# Side-chain replacements in a nanobody designed against Devosia LolA

## The starting complex

The starting design was a 113-residue nanobody directed at the cell envelope biogenesis protein LolA from an unclassified Devosia.

Target sequence: MATSLVLPATLSLAQEEPRRLTEEEIALINAISAHNSQIRTMAGRFNQIDTQGYRAEGTFYLARPGKIRFRYDPPSRQEIMSIGQGFYVIDRKEKTQYAYPQDKIPLRQFLDEKIDLLRAGLVAISQSDAYLELTLQDETPAGTVRIALVFDKESQELVQWVLTSPDGSELTFSLYDVEKDVAIPASYFYLNINDYNKIDAPE

Starting nanobody sequence: QVQLQESGGGLVQPGGSLRLSCAASGTTLSNKLMGWYRQAPGKERELVASIFMFVFILYAESVEGRFTISRDNVKNTLYLQMNSLKPEDTAMYYCRDLWTNSWGQGTQVTVSS

Backbone model:
């Protein structure tokens, strides 16, 4: 029984392989991509847990395309913002900013105007009766980074993602109390970057 | 009070490797924005690499592909793995907590045959 009449390299063939999708899986991935492409806004709560047990919570706001904001609960004054001019990590108390290329963030393909998860670097799919997990892989200057996106199959909406760094450390974000297609003032995605000192420059 | 202490510098031949460590005390590194800087004699300090949440990493173009920044939150230590070292990498290397603008004392790296 050949797993495929092809050669060995399927990269691999073996049976653990990952990337042979059934027609049903392809249809499910395409349906989830299309559904999420139509959601214009989301607002809710998030929690964040890393491999070392650090935990944080806050509120988030998303507006497609390309905009997402995480505001950490007090006493933190930090925010993570992907907005039309860039991706920023800011500290509202210290008035500092760290800018990162928006096209390099791990969640970027979920924020696109048209989401196409089949073509987003998919390397693994896993599902249960209720959830679909899609793992995307990206090669970066820091090495291989993976993001596992977890969707509720009934609602077709993102409920969690797990970032995995090249050294195997994980960072899990989970969304809850989510409302979609609500009005979000444009000012929620505005940052006067001139009010914040760049921290990547020499003193 | 935050204190940062670098170690791991030394003399190495071109093509060699070193791993720098930055031990933090008086704070934890878990969610901090951290970076490595270097300063060659007669030059200004320059950013070599930065890391936020272990996945948001930037490198200077001159070191990309050769250097790797990482962090161990259990040991509360930031690392810089330097491979394929060149004479141009000779400098004093500093660890920095970019949110608080705290600096270590530095560790010397000298690449010379």
């Amino acid at each position: 029984m050949a797993t495929s009449l092809v050669l060995p390299a399927t990269l691999s063939l073996a049976q653990e392989e990952p990337r042979r999708l059934t027609e049903e899986e392809i249809a499910l991935i395409n349906a989830i991509s299309a559904h999420n492409s139509q959601i214009r806004t989301m607002a809710g709560r998030f929690n964040q847990i890393d491999t070392q047990g650090y935990r944080a919570e806050g509120t988030f706001y998303l507006a497609r395309p390309g905009k997402i904001r995480f505001r950490y609960d007090p006493p933190s004054r930090q925010e993570i913002m992907s907005i039309g001019q860039g991706f920023y990590v800011i500290d509202r108390k210290e008035k500092t900013q760290y800018a990162y290329p928006q096209d390099k963030i791990p969640l970027r393909q979920f924020l696109d105007e048209k989401i196409d998860l089949l073509r987003a670097g998919l390397v693994a799919i896993s599902q249960s009766d209720a959830y679909l997990e899609l793992t995307l892989q990206d090669e970066t200057p820091a090495g291989t980074v993976r993001i596992a996106l977890v969707f509720d199959k009934e609602s077709q909406e993102l409920v969690q993602w797990v970032l995995t760094s090249p050294d195997g450390s994980e960072l899990t974000f989970s969304l809850y109390d989510v409302e979609k297609d609500v009005a979000i003032p444009a000012s929620y995605f505005y940052l006067n970057i001139n009010d914040y000192n760049k921290i990547d420059a020499p003193e | 009070q935050v204190q940062l202490q670098e170690s791991g510098g030394g003399l190495v031949q071109p093509g060699g490797s070193l791993r720098l460590s930055c031990a933090a005390s008086g704070t934890t590194l878990s969610n901090k924005l951290m970076g490595w800087y270097r300063q060659a004699p007669g030059k200004e300090r320059e950013l070599v690499a930065s890391i936020f949440m272990f996945v948001f990493i930037l490198y200077a173009e001159s070191v990309e592909g050769r250097f790797t920044i990482s962090r161990d939150n259990v040991k509360n230590t930031l690392y810089l793995q330097m491979n394929s070292l060149k004479p141009e990498d000779t400098a004093m290397y500093y660890c920095r907590d970019l949110w608080t603008n705290s600096w270590g004392q530095g560790t010397q790296v000298t690449v010379s045959s």

Numbering is sequential along each chain and follows no antibody scheme. The binder sat mainly against the target's β-strands, with CDR2 residues Phe52, Met53, Phe54 and Phe56 covering a largely hydrophobic surface that included target Ile80, Phe87, Val89 and Leu171. Binder Leu33, Ser50 and Leu58 gathered around target Tyr98, while Trp99 of CDR3 lay on target Val89 and Asp91.

All structures and binding effects described here were computed and await experimental confirmation. Each mutant was made from, and compared with, the best design so far, termed the reference.

## CDR2 and CDR3 on the target's strands

Per the model, changing binder methionine 53 to tryptophan, phenylalanine 54 to leucine and leucine 58 to methionine probably lowered affinity. In the reference, these residues had touched target Ile80 and Leu171, the surface around Glu170, and Tyr98 and Tyr100, respectively. The mutant could not be placed reliably, so contacts offered no explanation, and the starting design remained the reference.

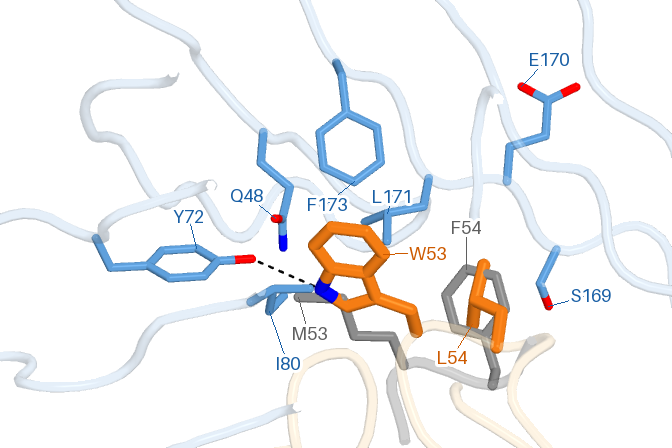
Binder methionine 53 to tryptophan and phenylalanine 54 to leucine, with old side chains in gray, new ones in orange and target residues, including Tyr72, Ile80 and Leu171, in blue. Each close-up shows one of several predicted models, with close polar atoms joined by dashes; only those that persist from model to model count as bonds in the text.

Changing phenylalanine 54 to leucine and tryptophan 99 to leucine left the nanobody a much stronger predicted binder, and both replacements were carried forward. The pose shifted, and binder Leu54 now met target Asp50 and Gln52. Binder Leu99 lay against target Asp91, Thr96 and Gln97, with a backbone hydrogen bond to Thr96. Binder Asn31 gained hydrogen bonds to target Gln48 and Gln78, while binder Tyr37 lost its bond to target Ile199. The smaller side chains may have let the loops settle differently, although neither could be credited alone.

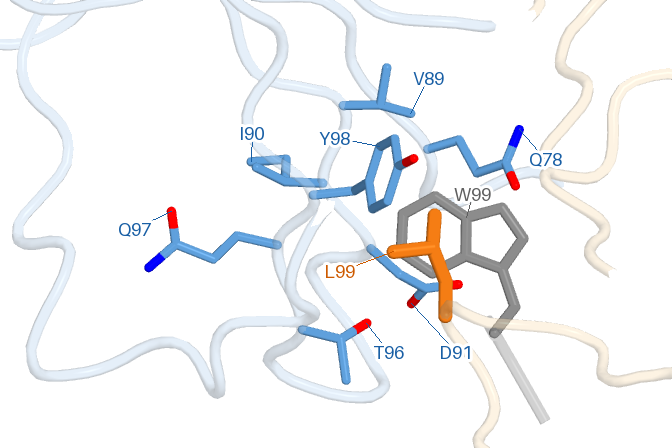
Binder tryptophan 99 to leucine, beside target Val89, Asp91, Thr96 and Gln97.

The mutant combining lysine 32 to tyrosine with leucine 99 to glutamate was predicted to be a far worse binder and was discarded. Binder Lys32 had only grazed target Gln78, whereas Leu99 had rested on target Asp91. No dependable pose emerged, but a glutamate beside that aspartate could plausibly have been repelled.

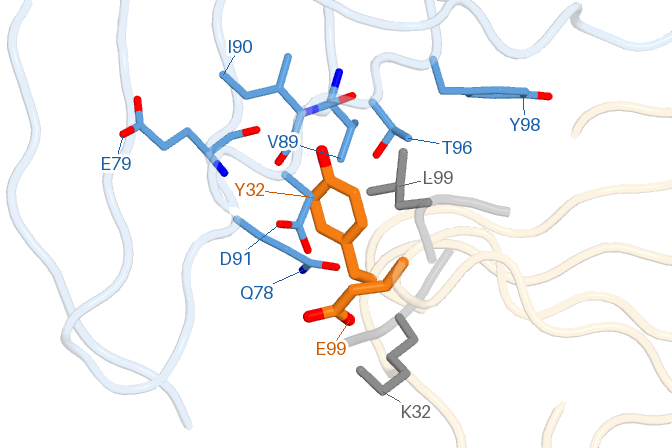
Binder leucine 99 to glutamate and lysine 32 to tyrosine, overlaid on the reference pose near target Gln78, Glu79 and Asp91.

Computed affinity after changing leucine 54 to tyrosine and leucine 99 to valine stood far below that of the reference. The new tyrosine hydrogen-bonded to target Asp50 and touched Ser165 and Ser169. The valine kept only target Asp91, losing the backbone bond to Thr96. A shorter, β-branched residue may have fitted this strand poorly, and the pair was dropped.

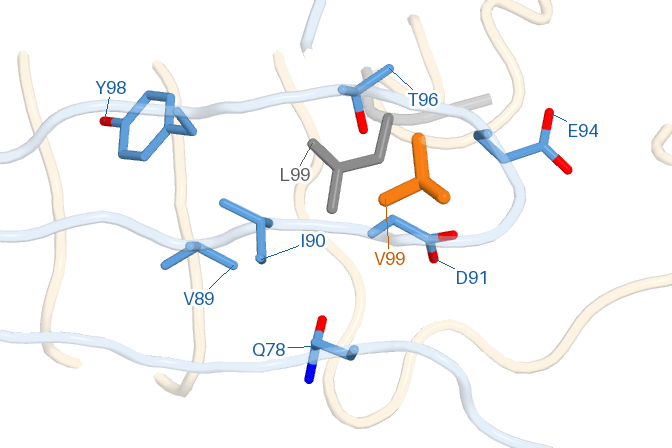
Binder leucine 99 to valine, with target Val89, Asp91, Glu94 and Thr96.

In the mutant with serine 50 to glutamate, tyrosine 59 to asparagine and leucine 99 to alanine, predicted recognition of the target was much poorer, and the reference stood. The original residues had supplied a hydrogen bond to target Tyr98, packing on Ala142 and the contacts around Thr96. The mutant's binding mode was unresolved, so any cost from added charge or lost packing remained conjecture.

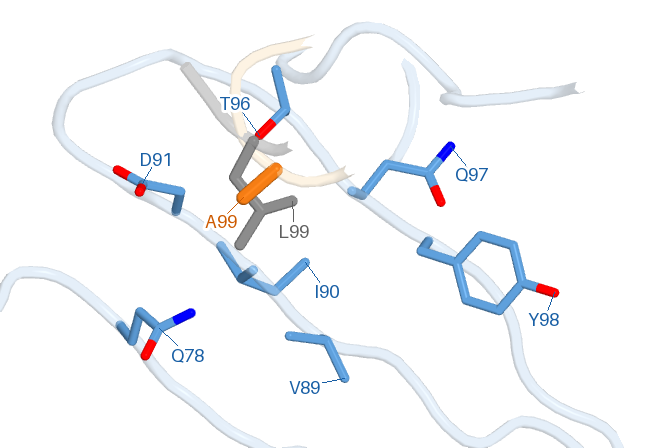
Binder leucine 99 to alanine, opposite target Val89, Asp91 and Thr96.

## The hydrophobic surface facing CDR1 and CDR2

Relative to the reference, changing methionine 53 to tryptophan and tyrosine 59 to phenylalanine seemed to favor complex formation in the model, and both were kept. The methionine had touched target Ile80, Leu171 and Phe173. The indole retained these, reached target Phe70, Pro106, Trp161 and Leu163, and hydrogen-bonded to Tyr72, suggesting a better-filled pocket. Binder Phe59 added target Pro141 to the existing Ala142 contact and may also have contributed. Trp53 had been part of the unsuccessful first mutant, so the accompanying residues apparently mattered.

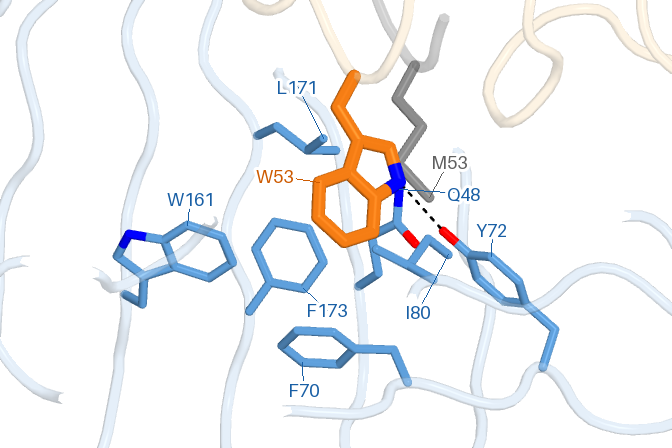
Binder methionine 53 to tryptophan, among target Phe70, Tyr72, Ile80, Leu171 and Phe173.

According to the model, changing leucine 33 to tryptophan and phenylalanine 52 to glutamate probably reduced affinity sharply, and neither was retained. Binder Leu33 had leaned on target Tyr98, and binder Phe52 on target Ile80, Phe87 and Val89. The mutant had no trustworthy pose, though burying a carboxylate on that nonpolar patch would be expected to be costly.

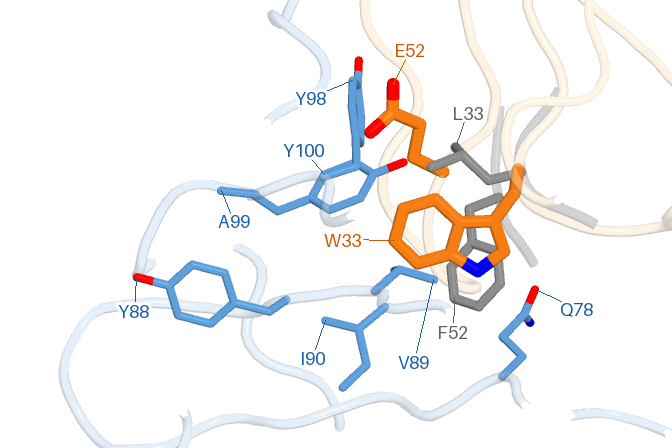
Binder leucine 33 to tryptophan and phenylalanine 52 to glutamate, superimposed on the reference pose near target Val89, Tyr98 and Tyr100.

Changing leucine 29 to isoleucine, leucine 33 to valine and phenylalanine 56 to leucine made the nanobody a stronger predicted binder, and this became the reference. Binder position 29 had no persistent target contact before or after. Binder Val33 kept target Tyr98 and added Val89, while binder Leu56 kept target Phe87, Tyr100 and Lys104 and added Pro106. Compact aliphatic residues may have fitted more comfortably, although binder Phe52 lost target Phe87 and binder Trp53 lost target Trp161.

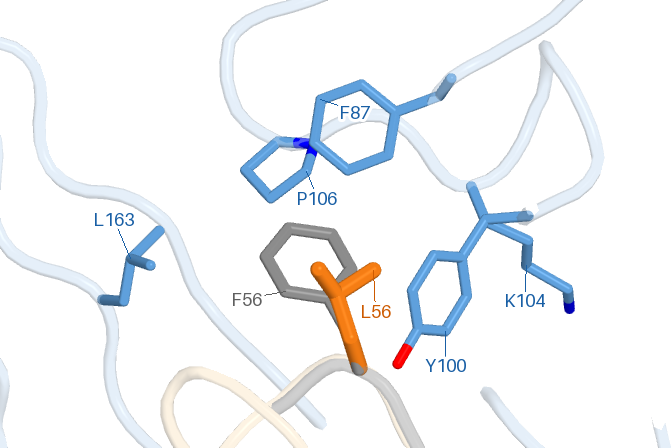
Binder phenylalanine 56 to leucine, beside target Phe87, Tyr100, Lys104 and Pro106.

The pairing of leucine 54 to phenylalanine with leucine 98 to aspartate was computed to give a much worse binder and was set aside. Binder Leu54 had by then settled on target Ser169, Glu170 and Leu171, whereas the phenylalanine met Asp50, Gln52 and Ser169. The new aspartate still touched target Tyr98 and Ile199, neighbors presumably better suited to leucine than to a charge.

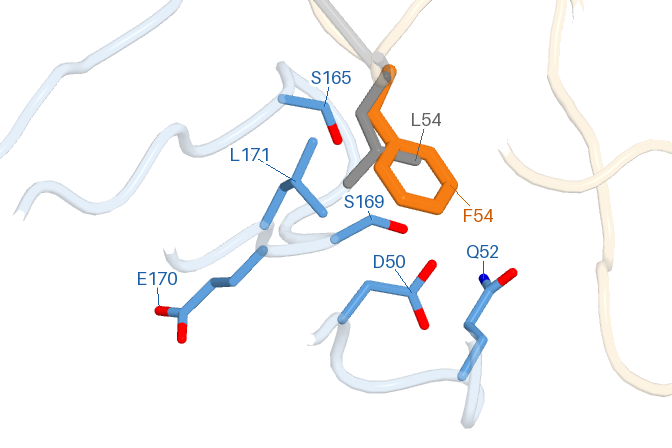
Binder leucine 54 to phenylalanine, with target Asp50, Gln52, Ser169 and Leu171.

Predicted affinity after changing leucine 54 to valine, leucine 56 to arginine and threonine 100 to arginine fell far below that of the reference, which was retained. No reliable complex was obtained. Binder Arg100 might have complemented target Glu94, which the threonine had touched, but binder Arg56 would have brought a positive charge to a largely hydrophobic site bordered by target Lys104.

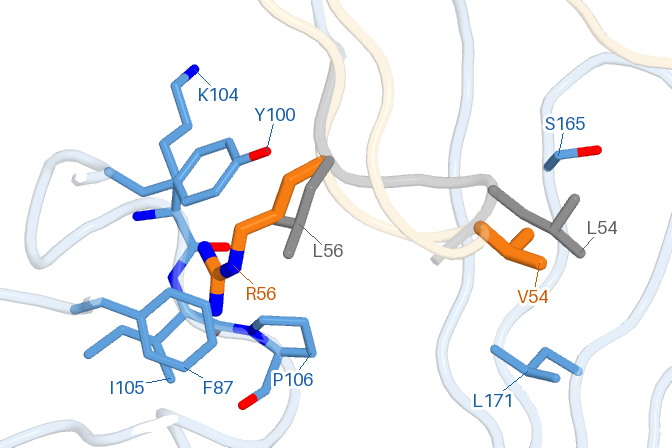
Binder leucine 56 to arginine and leucine 54 to valine, laid onto the reference pose near target Phe87, Lys104 and Leu171.

## Target Tyr98 and the surrounding strands and loops

In the mutant carrying serine 50 to leucine, isoleucine 57 to glutamate and phenylalanine 59 to leucine, modelled recognition was far poorer, and none was kept. Binder Leu50 touched target Tyr98 but lacked the serine's hydrogen bond. Binder positions 57 and 59, previously settled against the target loop at Pro141 and Ala142, now only brushed it. These losses probably outweighed new contacts with target Tyr100.

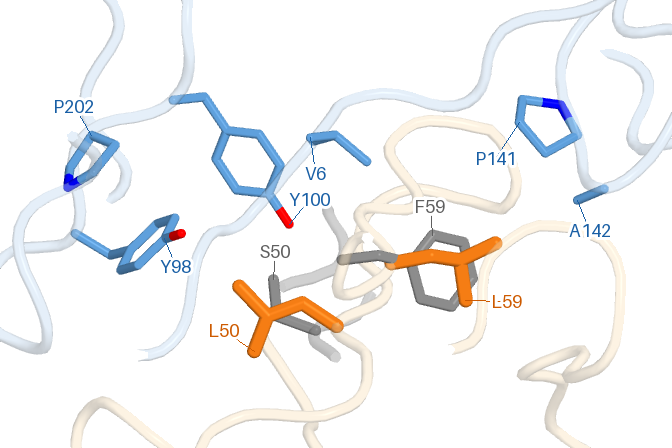
Binder phenylalanine 59 to leucine and serine 50 to leucine, with target Tyr98, Pro141 and Ala142.

Compared with the reference, changing valine 33 to isoleucine, serine 50 to isoleucine and leucine 99 to glutamine was predicted to disfavor complex formation strongly, and the mutant was dropped. Binder Ile33 preserved the valine's contacts, but Ile50 lost the hydrogen bond to target Tyr98. The glutamine hydrogen-bonded to target Gln78 and Asp91, perhaps a poor exchange for leucine's packing on target Val89, Ile90 and their neighbors and its backbone bond to Thr96.

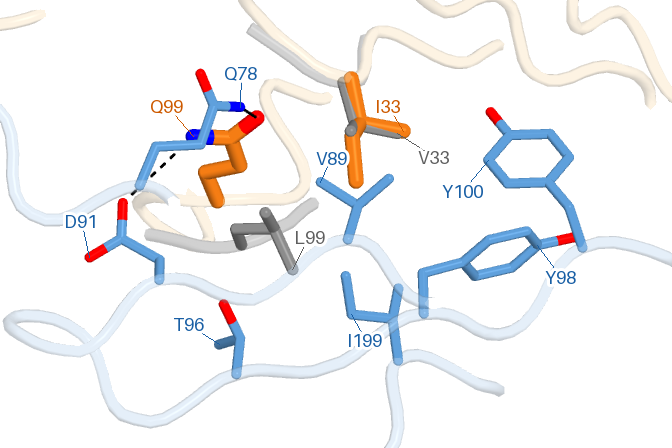
Binder leucine 99 to glutamine and valine 33 to isoleucine, near target Gln78, Val89, Asp91 and Tyr98.

Per the model, changing valine 33 to tryptophan and leucine 99 to valine probably lowered affinity greatly, leaving the reference in place. Despite its bulk, the tryptophan reached only the same target residues, Val89 and Tyr98. Binder Val99 again held only target Asp91, consistent with its being too short to span the site.

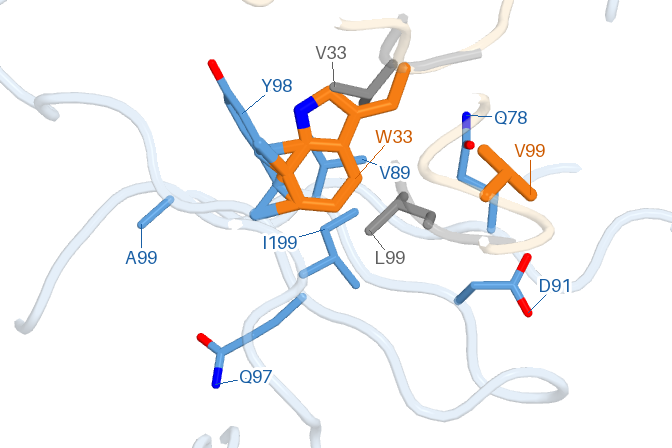
Binder leucine 99 to valine and valine 33 to tryptophan, beside target Val89, Asp91 and Tyr98.

Changing leucine 56 to methionine and leucine 99 to asparagine left a much weaker predicted binder, which was not taken forward. The methionine traded target Lys104 for Ile105 and gained a backbone hydrogen bond to Tyr100. The asparagine kept the backbone bond to target Thr96 and bonded to Gln78, but lost leucine's packing, suggesting that hydrogen bonds alone did not suffice there.

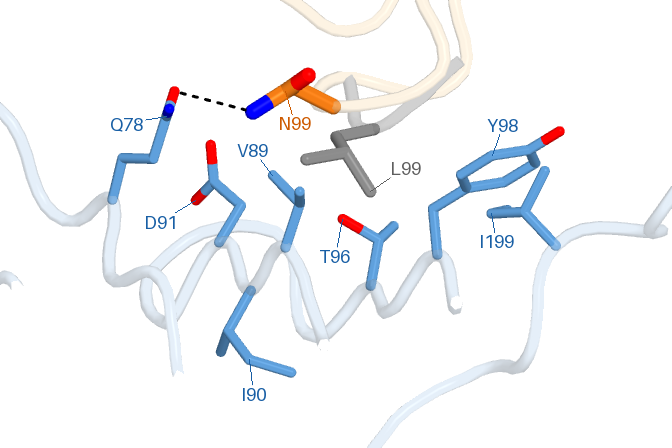
Binder leucine 99 to asparagine, with target Gln78, Val89 and Thr96.

The combination of leucine 58 to tyrosine and phenylalanine 59 to tryptophan was modelled as a far worse binder and was discarded. Binder Leu58 had nestled among target Tyr98, Tyr100 and Pro202, whereas the tyrosine only skimmed Tyr98. The tryptophan kept target Ala142 but lost Pro141. Binder Glu61 also lost its backbone bond to target Glu203, so the larger rings may have disturbed this flank.

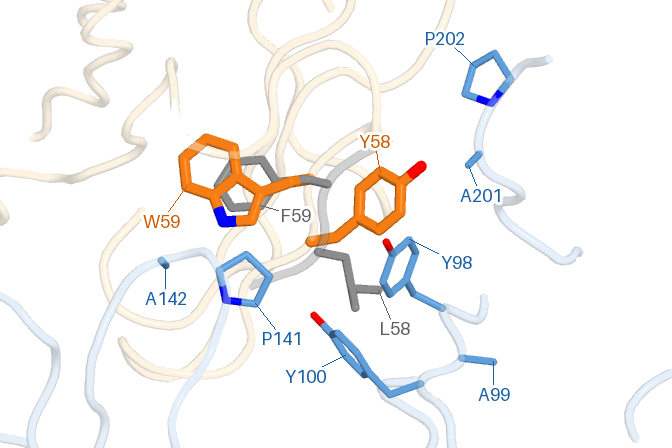
Binder leucine 58 to tyrosine and phenylalanine 59 to tryptophan, near target Tyr98, Tyr100, Pro141 and Ala142.

Expected affinity after changing asparagine 31 to aspartate, leucine 58 to phenylalanine and leucine 99 to glutamine stood far below that of the reference. The aspartate hydrogen-bonded to target Tyr54 in place of Gln48 and Tyr72, possibly because it lacked the amide's donor group. The phenylalanine lost target Tyr98, and the glutamine kept only target Val89 and the backbone bond to Thr96. Any of these could have contributed, and none was adopted.

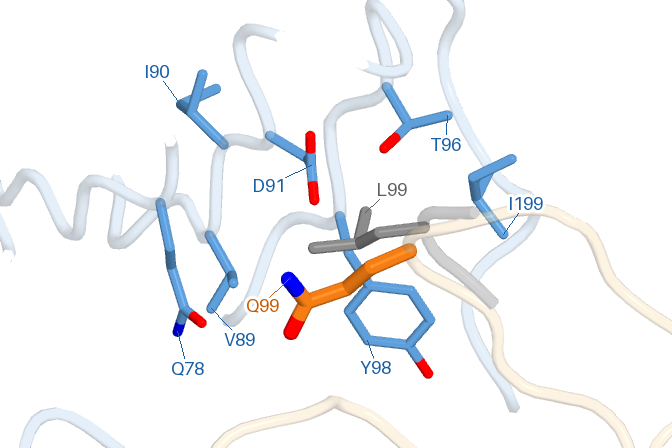
Binder leucine 99 to glutamine, opposite target Val89, Ile90, Asp91 and Thr96.

## The complete interface

The best design overall combined leucine 29 to isoleucine, leucine 33 to valine, methionine 53 to tryptophan, phenylalanine 54 to leucine, phenylalanine 56 to leucine, tyrosine 59 to phenylalanine and tryptophan 99 to leucine. It was predicted to bind far better than the starting design, with a confidently modelled interface.

Final nanobody sequence: QVQLQESGGGLVQPGGSLRLSCAASGTTISNKVMGWYRQAPGKERELVASIFWLVLILFAESVEGRFTISRDNVKNTLYLQMNSLKPEDTAMYYCRDLLTNSWGQGTQVTVSS

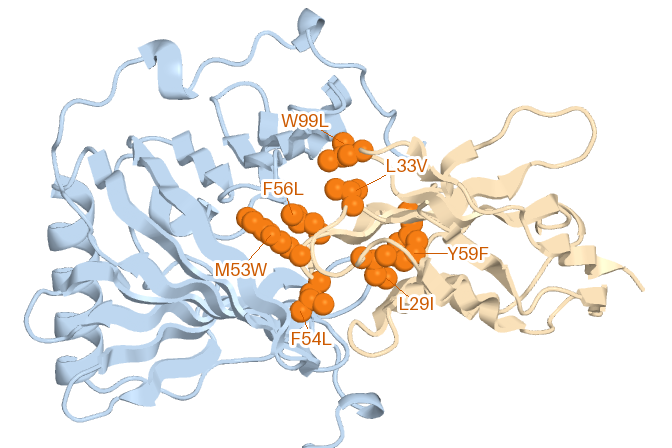
The whole final complex, with the target in pale blue, the binder in pale orange and side chains that differ from the start as orange spheres.

The predictions favored a hydrophobic CDR2, with binder Trp53 in the pocket lined by target Phe70, Tyr72, Ile80 and Phe173, binder Phe52 on target Ile80 and Val89, and binder Phe59 against target Pro141 and Ala142. Around these rings they favored moderate aliphatic residues: valine at binder position 33, isoleucine at 57, and leucine at 54, 56, 58 and 98. In CDR3, Leu99 combined broad strand packing with a backbone hydrogen bond to target Thr96, and every mutant that replaced it was predicted to fare much worse. The preferred polar anchors were binder Asn31, bonded to target Gln48, Tyr72 and Gln78, and binder Ser50, bonded to target Tyr98.

Because the replacements came in groups, the preference at any single position remained an inference. Taken together, the predictions argued against placing charges on the hydrophobic contacts, trading the packing of binder Leu99 for polar bonds, removing the hydroxyl of binder Ser50, or introducing larger rings at binder positions 33, 54, 58 and 59.